Substitutions in an antibody Fv modelled against a bacterial DUF370 domain-containing protein

The target was a bacterial DUF370 domain-containing protein: MYLHLGNNYVIKNSEIIGIFDIRNKRTNLYRLFLKPQLGTSKVLDLTDAYPPASCIVTSDKIILSGISSKTLMNR

The starting Fv, with VH and VL each numbered sequentially, was: VH: QVQLVQSGAEVKKPGASVKVSCKASGYSFTGYFIHWVRQAPGQGLEWMGRIIPQEIPSKYAPRLQDRVTMTRDTSTSTVYMELSSLRSEDTAVYYCARRGIDDSWSLDVWGQGTTVTVSS VL: DVVMTQSPLSLPVTLGQPASISCKSSQSLVYSRGYTFLNWFQQRPGQSPRRLIYKVSDRDSGVPDRFSGSGSGTDFTLKISRVEAEDVGVYYCMQNYDFPWTFGQGTRLEIK

A model of the two together, with the target as the first chain:
């Protein structure tokens, strides 16, 4: 029912619109969707020492996780 | 312009606590981690911990985690670092610094520093 | 903890001459292709540290191009092509690969 996103943060699976790999910064997802929103209150940054590996999109937030999208989808 | 302004110098006795403030301006306060770094006189830099002004626990250097607490007040765009059970080796300049989001993830803006002197 | 080791610790330089500072990490700072978490900071006398270089070689905004960073894996170098009077201060490398973040001991650059 819940997915662990790192930093002891969990979310209901029902709130998730999508989970995306963001390690390739040349993609349209990164350049056109994610990058313009970085540093705003819409982004919840759960990354610590590592660069973001995935973003989790909900209706009102974009969540950055250091856990890969493949790992999150297999949980 | 992005700016971090810290509270003034403190003189404390061993065993006391100190609370240093760091007021942010010129950017979206809740979107960035703030780190604390200290520098003892004539010494190098020591990372103490970090906070993001969101609902996420702070993370502290293991050497200090029993004595350090970092908090925030979003209404004033201010973070605080409190260090308890002060010892003479805690005499240092304490800096707050912002973590950048520009692929660097390093400390791109620094406060002016707060001198804390611990002496009997 | 990742140990960062700088050399030299004291660097007297004649104005207009090059300077070079070495920094070595106790482990690789490469996270993935294109991400190496090594930074350089300058601390002028009486001032807060200022970021010079991030990601090994990327200059921060407003940093003169006489400053350059290079290296890979565990071995890194900061170079100043021609030292100016305003370059006096202490230079620190820092890894932001893993917590706790750690700094080198510092290199004090002086004009002789």
């Amino acid at each position: 029912m819940y997915l662990h996103l790192g930093n002891n943060y969990v979310i209901k699976n029902s709130e998730i619109i999508g989970i995306f790999d963001i390690r390739n910064k040349r993609t349209n997802l990164y350049r056109l969707f994610l990058k313009p929103q970085l540093g705003t209150s819409k982004v919840l940054d759960l990354t610590d020492a590592y660069p973001p590996a995935s973003c989790i999109v909900t209706s009102d937030k974009i969540i950055l996780s250091g856990i890969s999208s493949k790992t999150l989808m297999n949980r | 312009q992005v700016q971090l302004v810290q509270s003034g110098a403190e003189v404390k006795k061993p065993g006391a606590s100190v609370k240093v403030s760091c007021k942010a301006s010129g950017y979206s306060f809740t979107g960035y981690f703030i780190h604390w770094v200290r520098q003892a006189p004539g010494q190098g830099l020591e990372w103490m911990g970090r906070i993001i002004p969101q609902e996420i626990p702070s993370k502290y250097a293991p050497r200090l985690q029993d004595r350090v607490t970092m908090t925030r007040d979003t209404s004033t765009s201010t973070v605080y670092m409190e260090l308890s059970s002060l010892r003479s080796e805690d005499t240092a300049v304490y800096y707050c610094a912002r973590r950048g989001i520009d692929d660097s993830w390093s400390l791109d803006v620094w406060g002016q520093g707060t001198t804390v002197t611990v002496s009997s | 903890d990742v140990v960062m080791t700088q050399s030299p610790l004291s660097l007297p330089v004649t104005l207009g001459q090059p300077a070079s500072i070495s920094c070595k990490s106790s482990q690789s700072l490469v996270y993935s292709r294109g991400y190496t978490f090594l930074n350089w900071f300058q601390q002028r006398p009486g001032q807060s540290p200022r970021r010079l270089i991030y990601k090994v070689s990327d200059r921060d905004s407003g940093v003169p191009d006489r400053f350059s960073g290079s290296g890979s894996g565990t071995d890194f170098t900061l170079k100043i092509s021609r030292v100016e009077a305003e370059d006096v201060g202490v230079y620190y490398c820092m890894q932001n690969y893993d917590f706790p973040w750690t700094f080198g001991q510092g290199t004090r650059l002086e004009i002789k």

All structures and binding outcomes described here came from computation, and none was measured.

1. The first mutant carried glutamine in place of VH Tyr32 and tyrosine in place of VH Arg50. By the model, it was less likely to bind than the starting design, which remained the current lead. Tyr32 had rested against target Gly39, and Arg50 had formed a salt bridge with target Asp48. The mutant could not be placed reliably, so losing that charge pair was only a plausible cause.

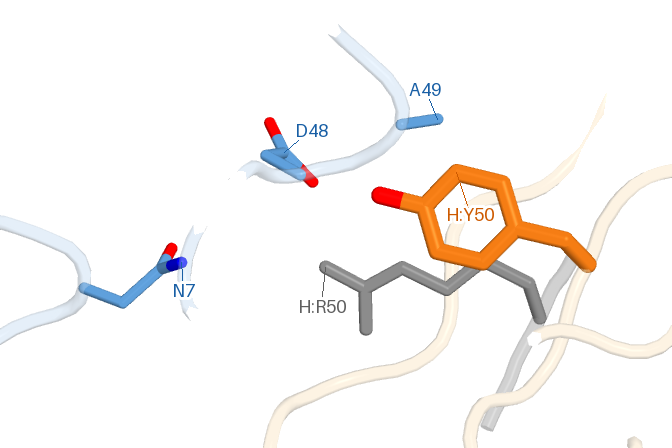
Tyrosine in place of VH Arg50 near target Asn7, Asp48 and Ala49, with the old side chain gray, the new one orange and target residues blue. These views use one predicted model apiece and draw its polar contacts as dashes; the text follows the consensus of the predictions, so the two can differ.

2. Tryptophan in place of VH Ile101, with leucine in place of VL Tyr97, lowered the predicted likelihood of binding. The original residues had contacted target Leu38 and Tyr50, respectively. No dependable structure emerged to show whether added bulk at one site or a lost ring at the other was responsible.

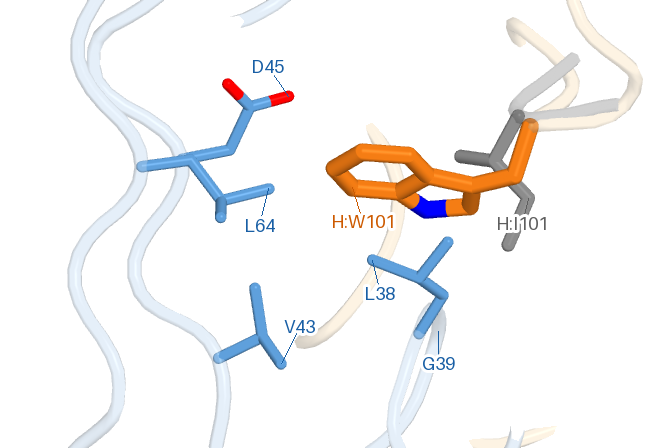
Tryptophan in place of VH Ile101, with target Leu38, Gly39 and Val43.

3. With asparagine in place of VL Tyr97 and tyrosine in place of VL Phe99, the model judged binding less likely. These CDR-L3 rings had lain against target Tyr50 and Asp48, respectively. More polar replacements may have suited that surface poorly, although their contacts were uncertain.

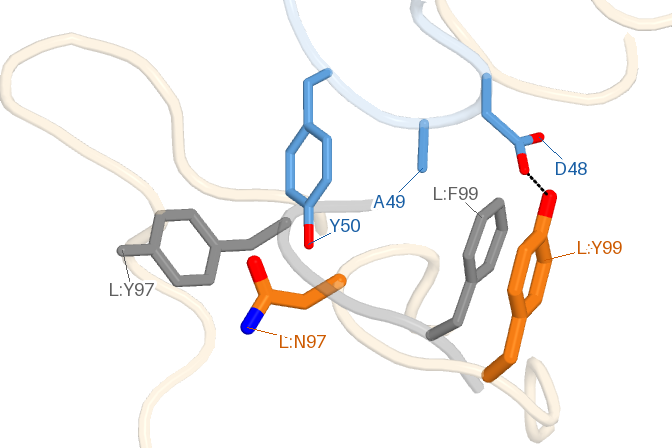
Asparagine in place of VL Tyr97 and tyrosine in place of VL Phe99, with target Asp48, Ala49 and Tyr50.

4. A mutant with phenylalanine in place of VH Ile101 and glutamate in place of VL Phe99 was computed to be less likely to bind. Ile101 had met target Leu38, and Phe99 target Asp48. A carboxylate beside Asp48 could be repelled, but the complex was too uncertain to confirm this.

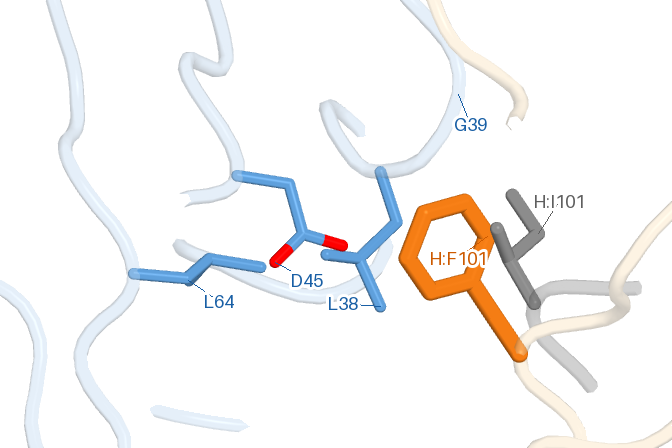
Phenylalanine in place of VH Ile101, with target Leu38, Gly39, Asp45 and Leu64.

5. Tyrosine in place of VH Phe33 and isoleucine in place of VL Asn96 made binding far more likely by the model, and this mutant became the current lead. Phe33 had simply packed against target Asp45. Tyrosine kept that contact, hydrogen-bonded to the Asp45 backbone and reached target Asp48, whereas VL residue 96 only grazed target Ala49 before and after. Elsewhere, VH Arg50 gained a hydrogen bond to target Asn7, and VL Trp101 met Ala49. The added hydroxyl offered the clearest explanation, but neither substitution was tested alone.

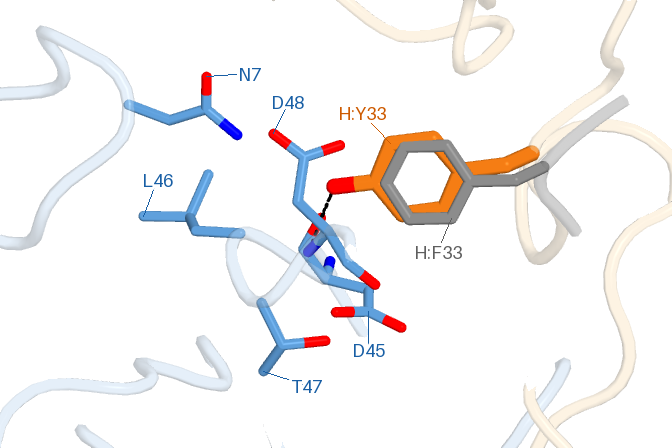
Tyrosine in place of VH Phe33, with target Asn7, Asp45 and Asp48.

6. Asparagine in place of VH Arg99 was paired with leucine in place of VL Arg33, and the modelled chance of binding fell sharply. Arg99 had formed a salt bridge with target Asp45 and a hydrogen bond to the target Asp48 backbone, while Arg33 had only brushed target Arg23. No reliable pose was obtained, but a short, neutral asparagine seemed unlikely to replace both interactions of Arg99.

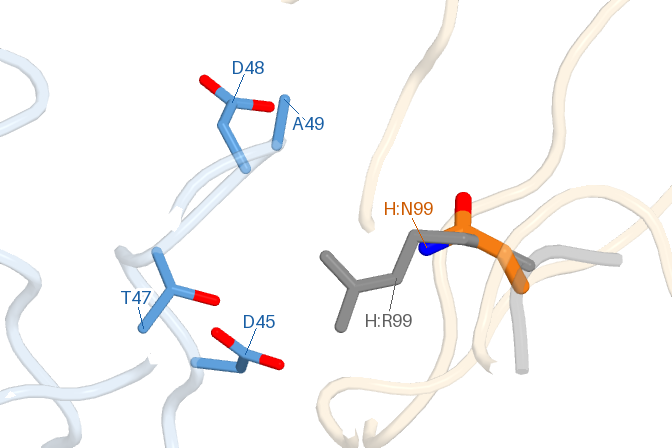
Asparagine in place of VH Arg99, laid onto the current lead's pose, with target Asp45 and Asp48.

7. Glutamine in place of VH Gly31, together with histidine in place of VL Phe99, left the Fv far less likely to bind in the model. Gly31 had lightly touched target Gly39 and Thr40, and Phe99 had rested on target Asp48. A side chain at VH 31 may have crowded the target or strained CDR-H1, although no trustworthy structure was available to check.

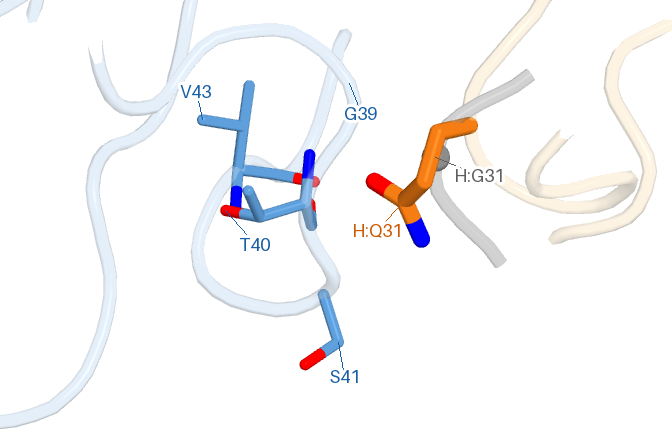
Glutamine in place of VH Gly31, with target Gly39, Thr40 and Ser41.

8. With glutamate in place of VL Arg33, binding was predicted to be about as likely as before, and the current lead was kept. The marginal contact with target Arg23 disappeared, as did the VH Arg50 bond to target Asn7 and the VL Trp101 contact with target Ala49. Tolerance of both the charge reversal and these losses suggested that none of these contacts contributed much.

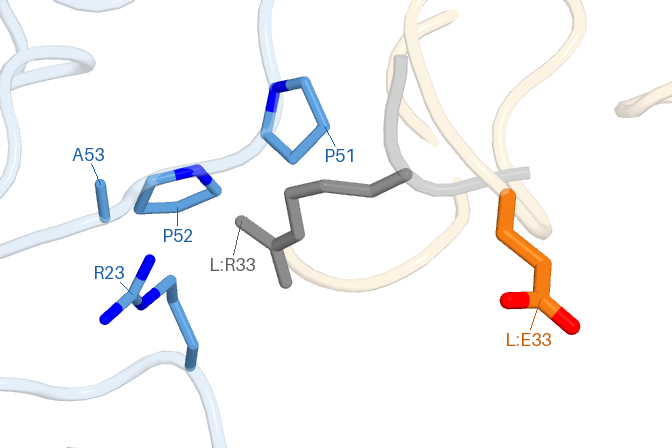
Glutamate in place of VL Arg33, with target Arg23, Pro51 and Pro52.

9. Valine in place of VL Tyr31 reduced the computed likelihood of binding. Tyrosine had spanned target Tyr50 and Pro51, whereas valine reached only the proline. Packing was also lost between VH Tyr33 and target Asp48, and between VL Trp101 and target Ala49. The two target rings apparently suited a broad aromatic partner better than a short, branched one.

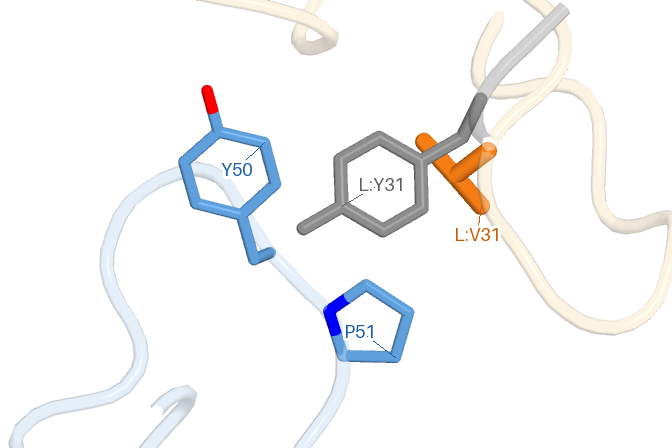
Valine in place of VL Tyr31, with target Tyr50 and Pro51.

10. The mutant with valine in place of VH Asp102 was far less likely to bind, by the model. Asp102 had made only glancing contact with target Lys25, and the mutant had no dependable pose, so the contacts did not explain so large an effect. Attraction between the carboxylate and nearby target lysines may have mattered.

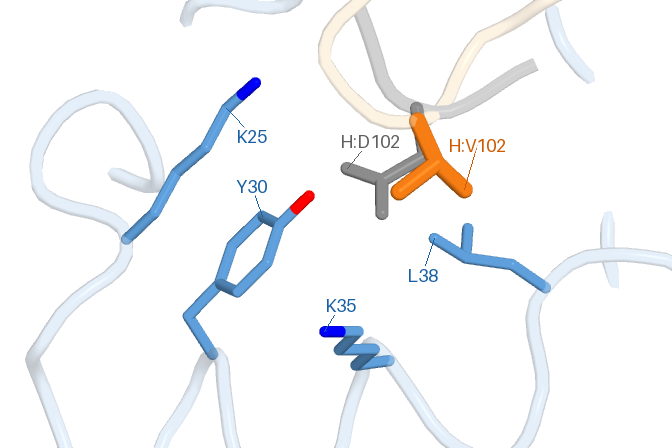
Valine in place of VH Asp102, with target Lys25, Tyr30, Lys35 and Leu38.

11. Histidine in place of VH Ile52 raised the predicted likelihood of binding and was carried into the current lead. Isoleucine had scarcely reached target Asp45, but histidine hydrogen-bonded to its backbone, and VH Ile56 gained contact with target Tyr9. A compact polar ring probably suited this exposed strand backbone better than a hydrocarbon side chain.

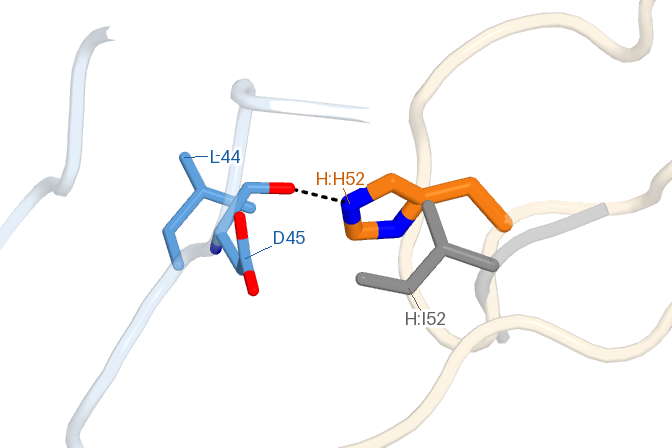
Histidine in place of VH Ile52, with target Leu44 and Asp45.

12. Arginine in place of VL Tyr31 and tryptophan in place of VL Phe37 gave a mutant that the model found less likely to bind. Arginine retained target Tyr50 but lost Pro51, and tryptophan touched only Pro51 where phenylalanine had covered target Ala49 through Pro51. VH Trp105 also lost Pro51. Gains elsewhere, including a hydrogen bond from VL Asp98 to target Tyr50, apparently did not offset the poorer fit around this loop.

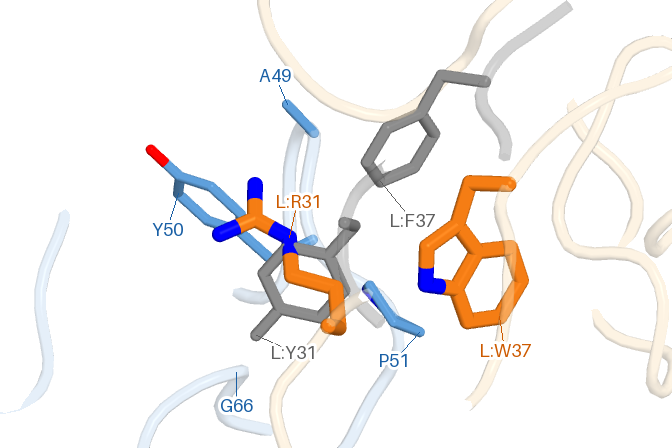
Arginine in place of VL Tyr31 and tryptophan in place of VL Phe37, with target Ala49, Tyr50 and Pro51.

13. With lysine in place of VH His52 and valine in place of VL Tyr35, predicted binding became much less likely. His52 had bonded to the backbone of target Asp45, and Tyr35 had lain against target Pro51. The flexible lysine or the smaller valine could have disrupted these contacts, but the mutant's position on the target was unresolved.

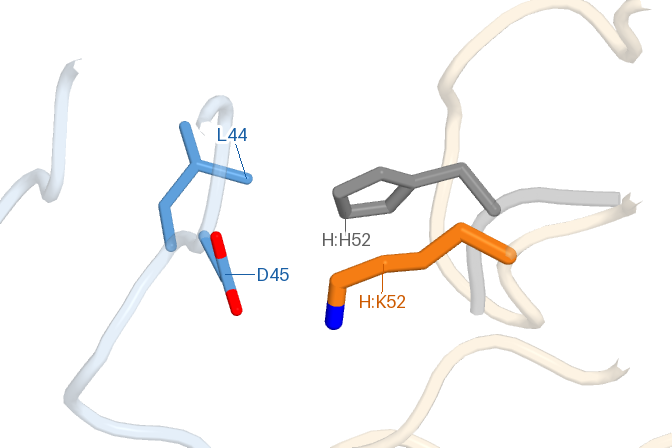
Lysine in place of VH His52, with target Leu44 and Asp45.

14. Histidine in place of VL Phe99, this time alone, made binding less likely by the model. Packing against target Asp48 dwindled to a slight touch, suggesting that the smaller, polar ring filled the site less well. The decline was milder than in mutant 7, hinting that glutamine at VH 31 had added its own cost, although the backgrounds differed.

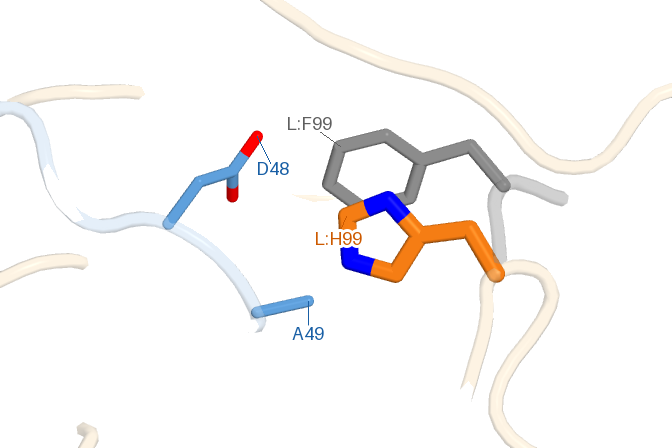
Histidine in place of VL Phe99, with target Asp48 and Ala49.

15. Arginine in place of VL Phe99 lowered the modelled chance of binding. Despite its complementary charge, arginine held no consistent contact with target Asp48 or any other target residue. This position seemed to reward phenylalanine's packing, perhaps because VH Arg50 and Lys59 already supplied positive charge.

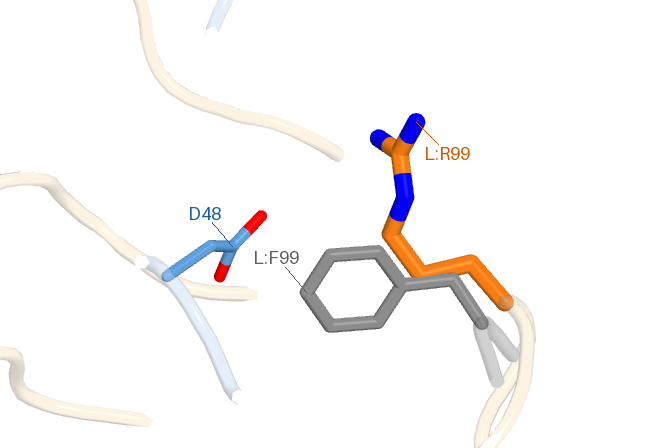
Arginine in place of VL Phe99, with target Asp48.

16. Leucine in place of VH Thr30 and glutamate in place of VH Asp103 yielded a mutant more likely to bind by the model, and it became the current lead. Leucine settled against target Ser41, which threonine had only skimmed, and the longer glutamate kept the salt bridge to target Lys25 while adding packing. VH Asp102 gained contact with target Leu38, and both VH Trp105 and the VL Tyr97 backbone engaged target Tyr50. Lost were the hydrogen bonds from VH Tyr33 and His52 to the target backbone at Asp48 and Asp45, respectively, and the VH Ile56 contact with target Tyr9. The gains presumably outweighed these losses, but the two substitutions were not separated.

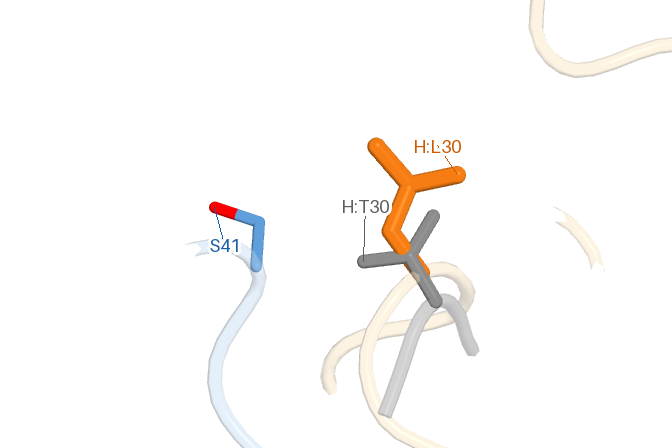
Leucine in place of VH Thr30, with target Ser41.

Mutant 16 was the best design overall, carrying VH Leu30, Tyr33, His52 and Glu103 with VL Ile96. Its interface was predicted with confidence, and by the model it was far more likely to bind than the starting design. Its sequence was: VH: QVQLVQSGAEVKKPGASVKVSCKASGYSFLGYYIHWVRQAPGQGLEWMGRIHPQEIPSKYAPRLQDRVTMTRDTSTSTVYMELSSLRSEDTAVYYCARRGIDESWSLDVWGQGTTVTVSS VL: DVVMTQSPLSLPVTLGQPASISCKSSQSLVYSRGYTFLNWFQQRPGQSPRRLIYKVSDRDSGVPDRFSGSGSGTDFTLKISRVEAEDVGVYYCMQIYDFPWTFGQGTRLEIK

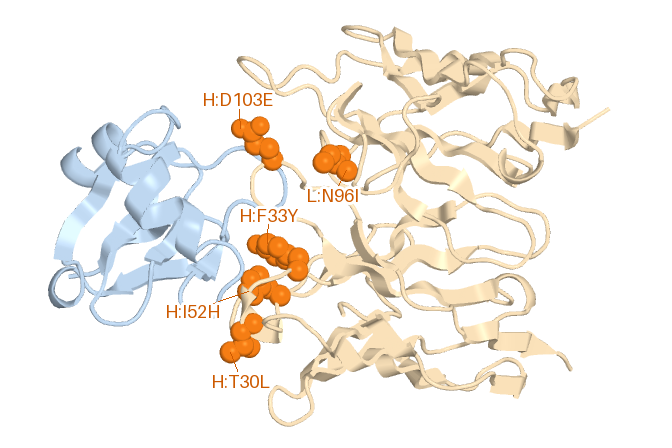
The whole final complex, with the target pale blue, the Fv pale orange and side chains that differ from the start as orange spheres.

The predictions favored positive charge and hydrogen-bond donors facing target Asp45 and Asp48, supplied by VH Arg50, Lys59, Arg99 and Tyr33, with VL Phe99 packed alongside. Histidine was preferred to isoleucine at VH 52, although its hydrogen bond did not persist. The target loop from Ala49 to Pro52 suited an aromatic cradle of VH Trp105 and VL Tyr31, Tyr35 and Phe37. Acidic residues suited VH 102 and 103, both of which paired with target Lys25 in the final complex, where Asp102 also engaged target Lys35 and Tyr30. VH Leu30, Tyr32, Ile56 and Ile101 provided largely nonpolar packing between target Leu38 and Leu46, and VH Gln54 bonded to the target Val43 backbone.

VL 33 tolerated a charge reversal, but the predictions disfavored valine at VH 102 or VL 31, and histidine or arginine at VL 99. On the weaker evidence of paired substitutions, they also argued against removing VH Arg50 or Arg99 and against enlarging VH Gly31 or Ile101.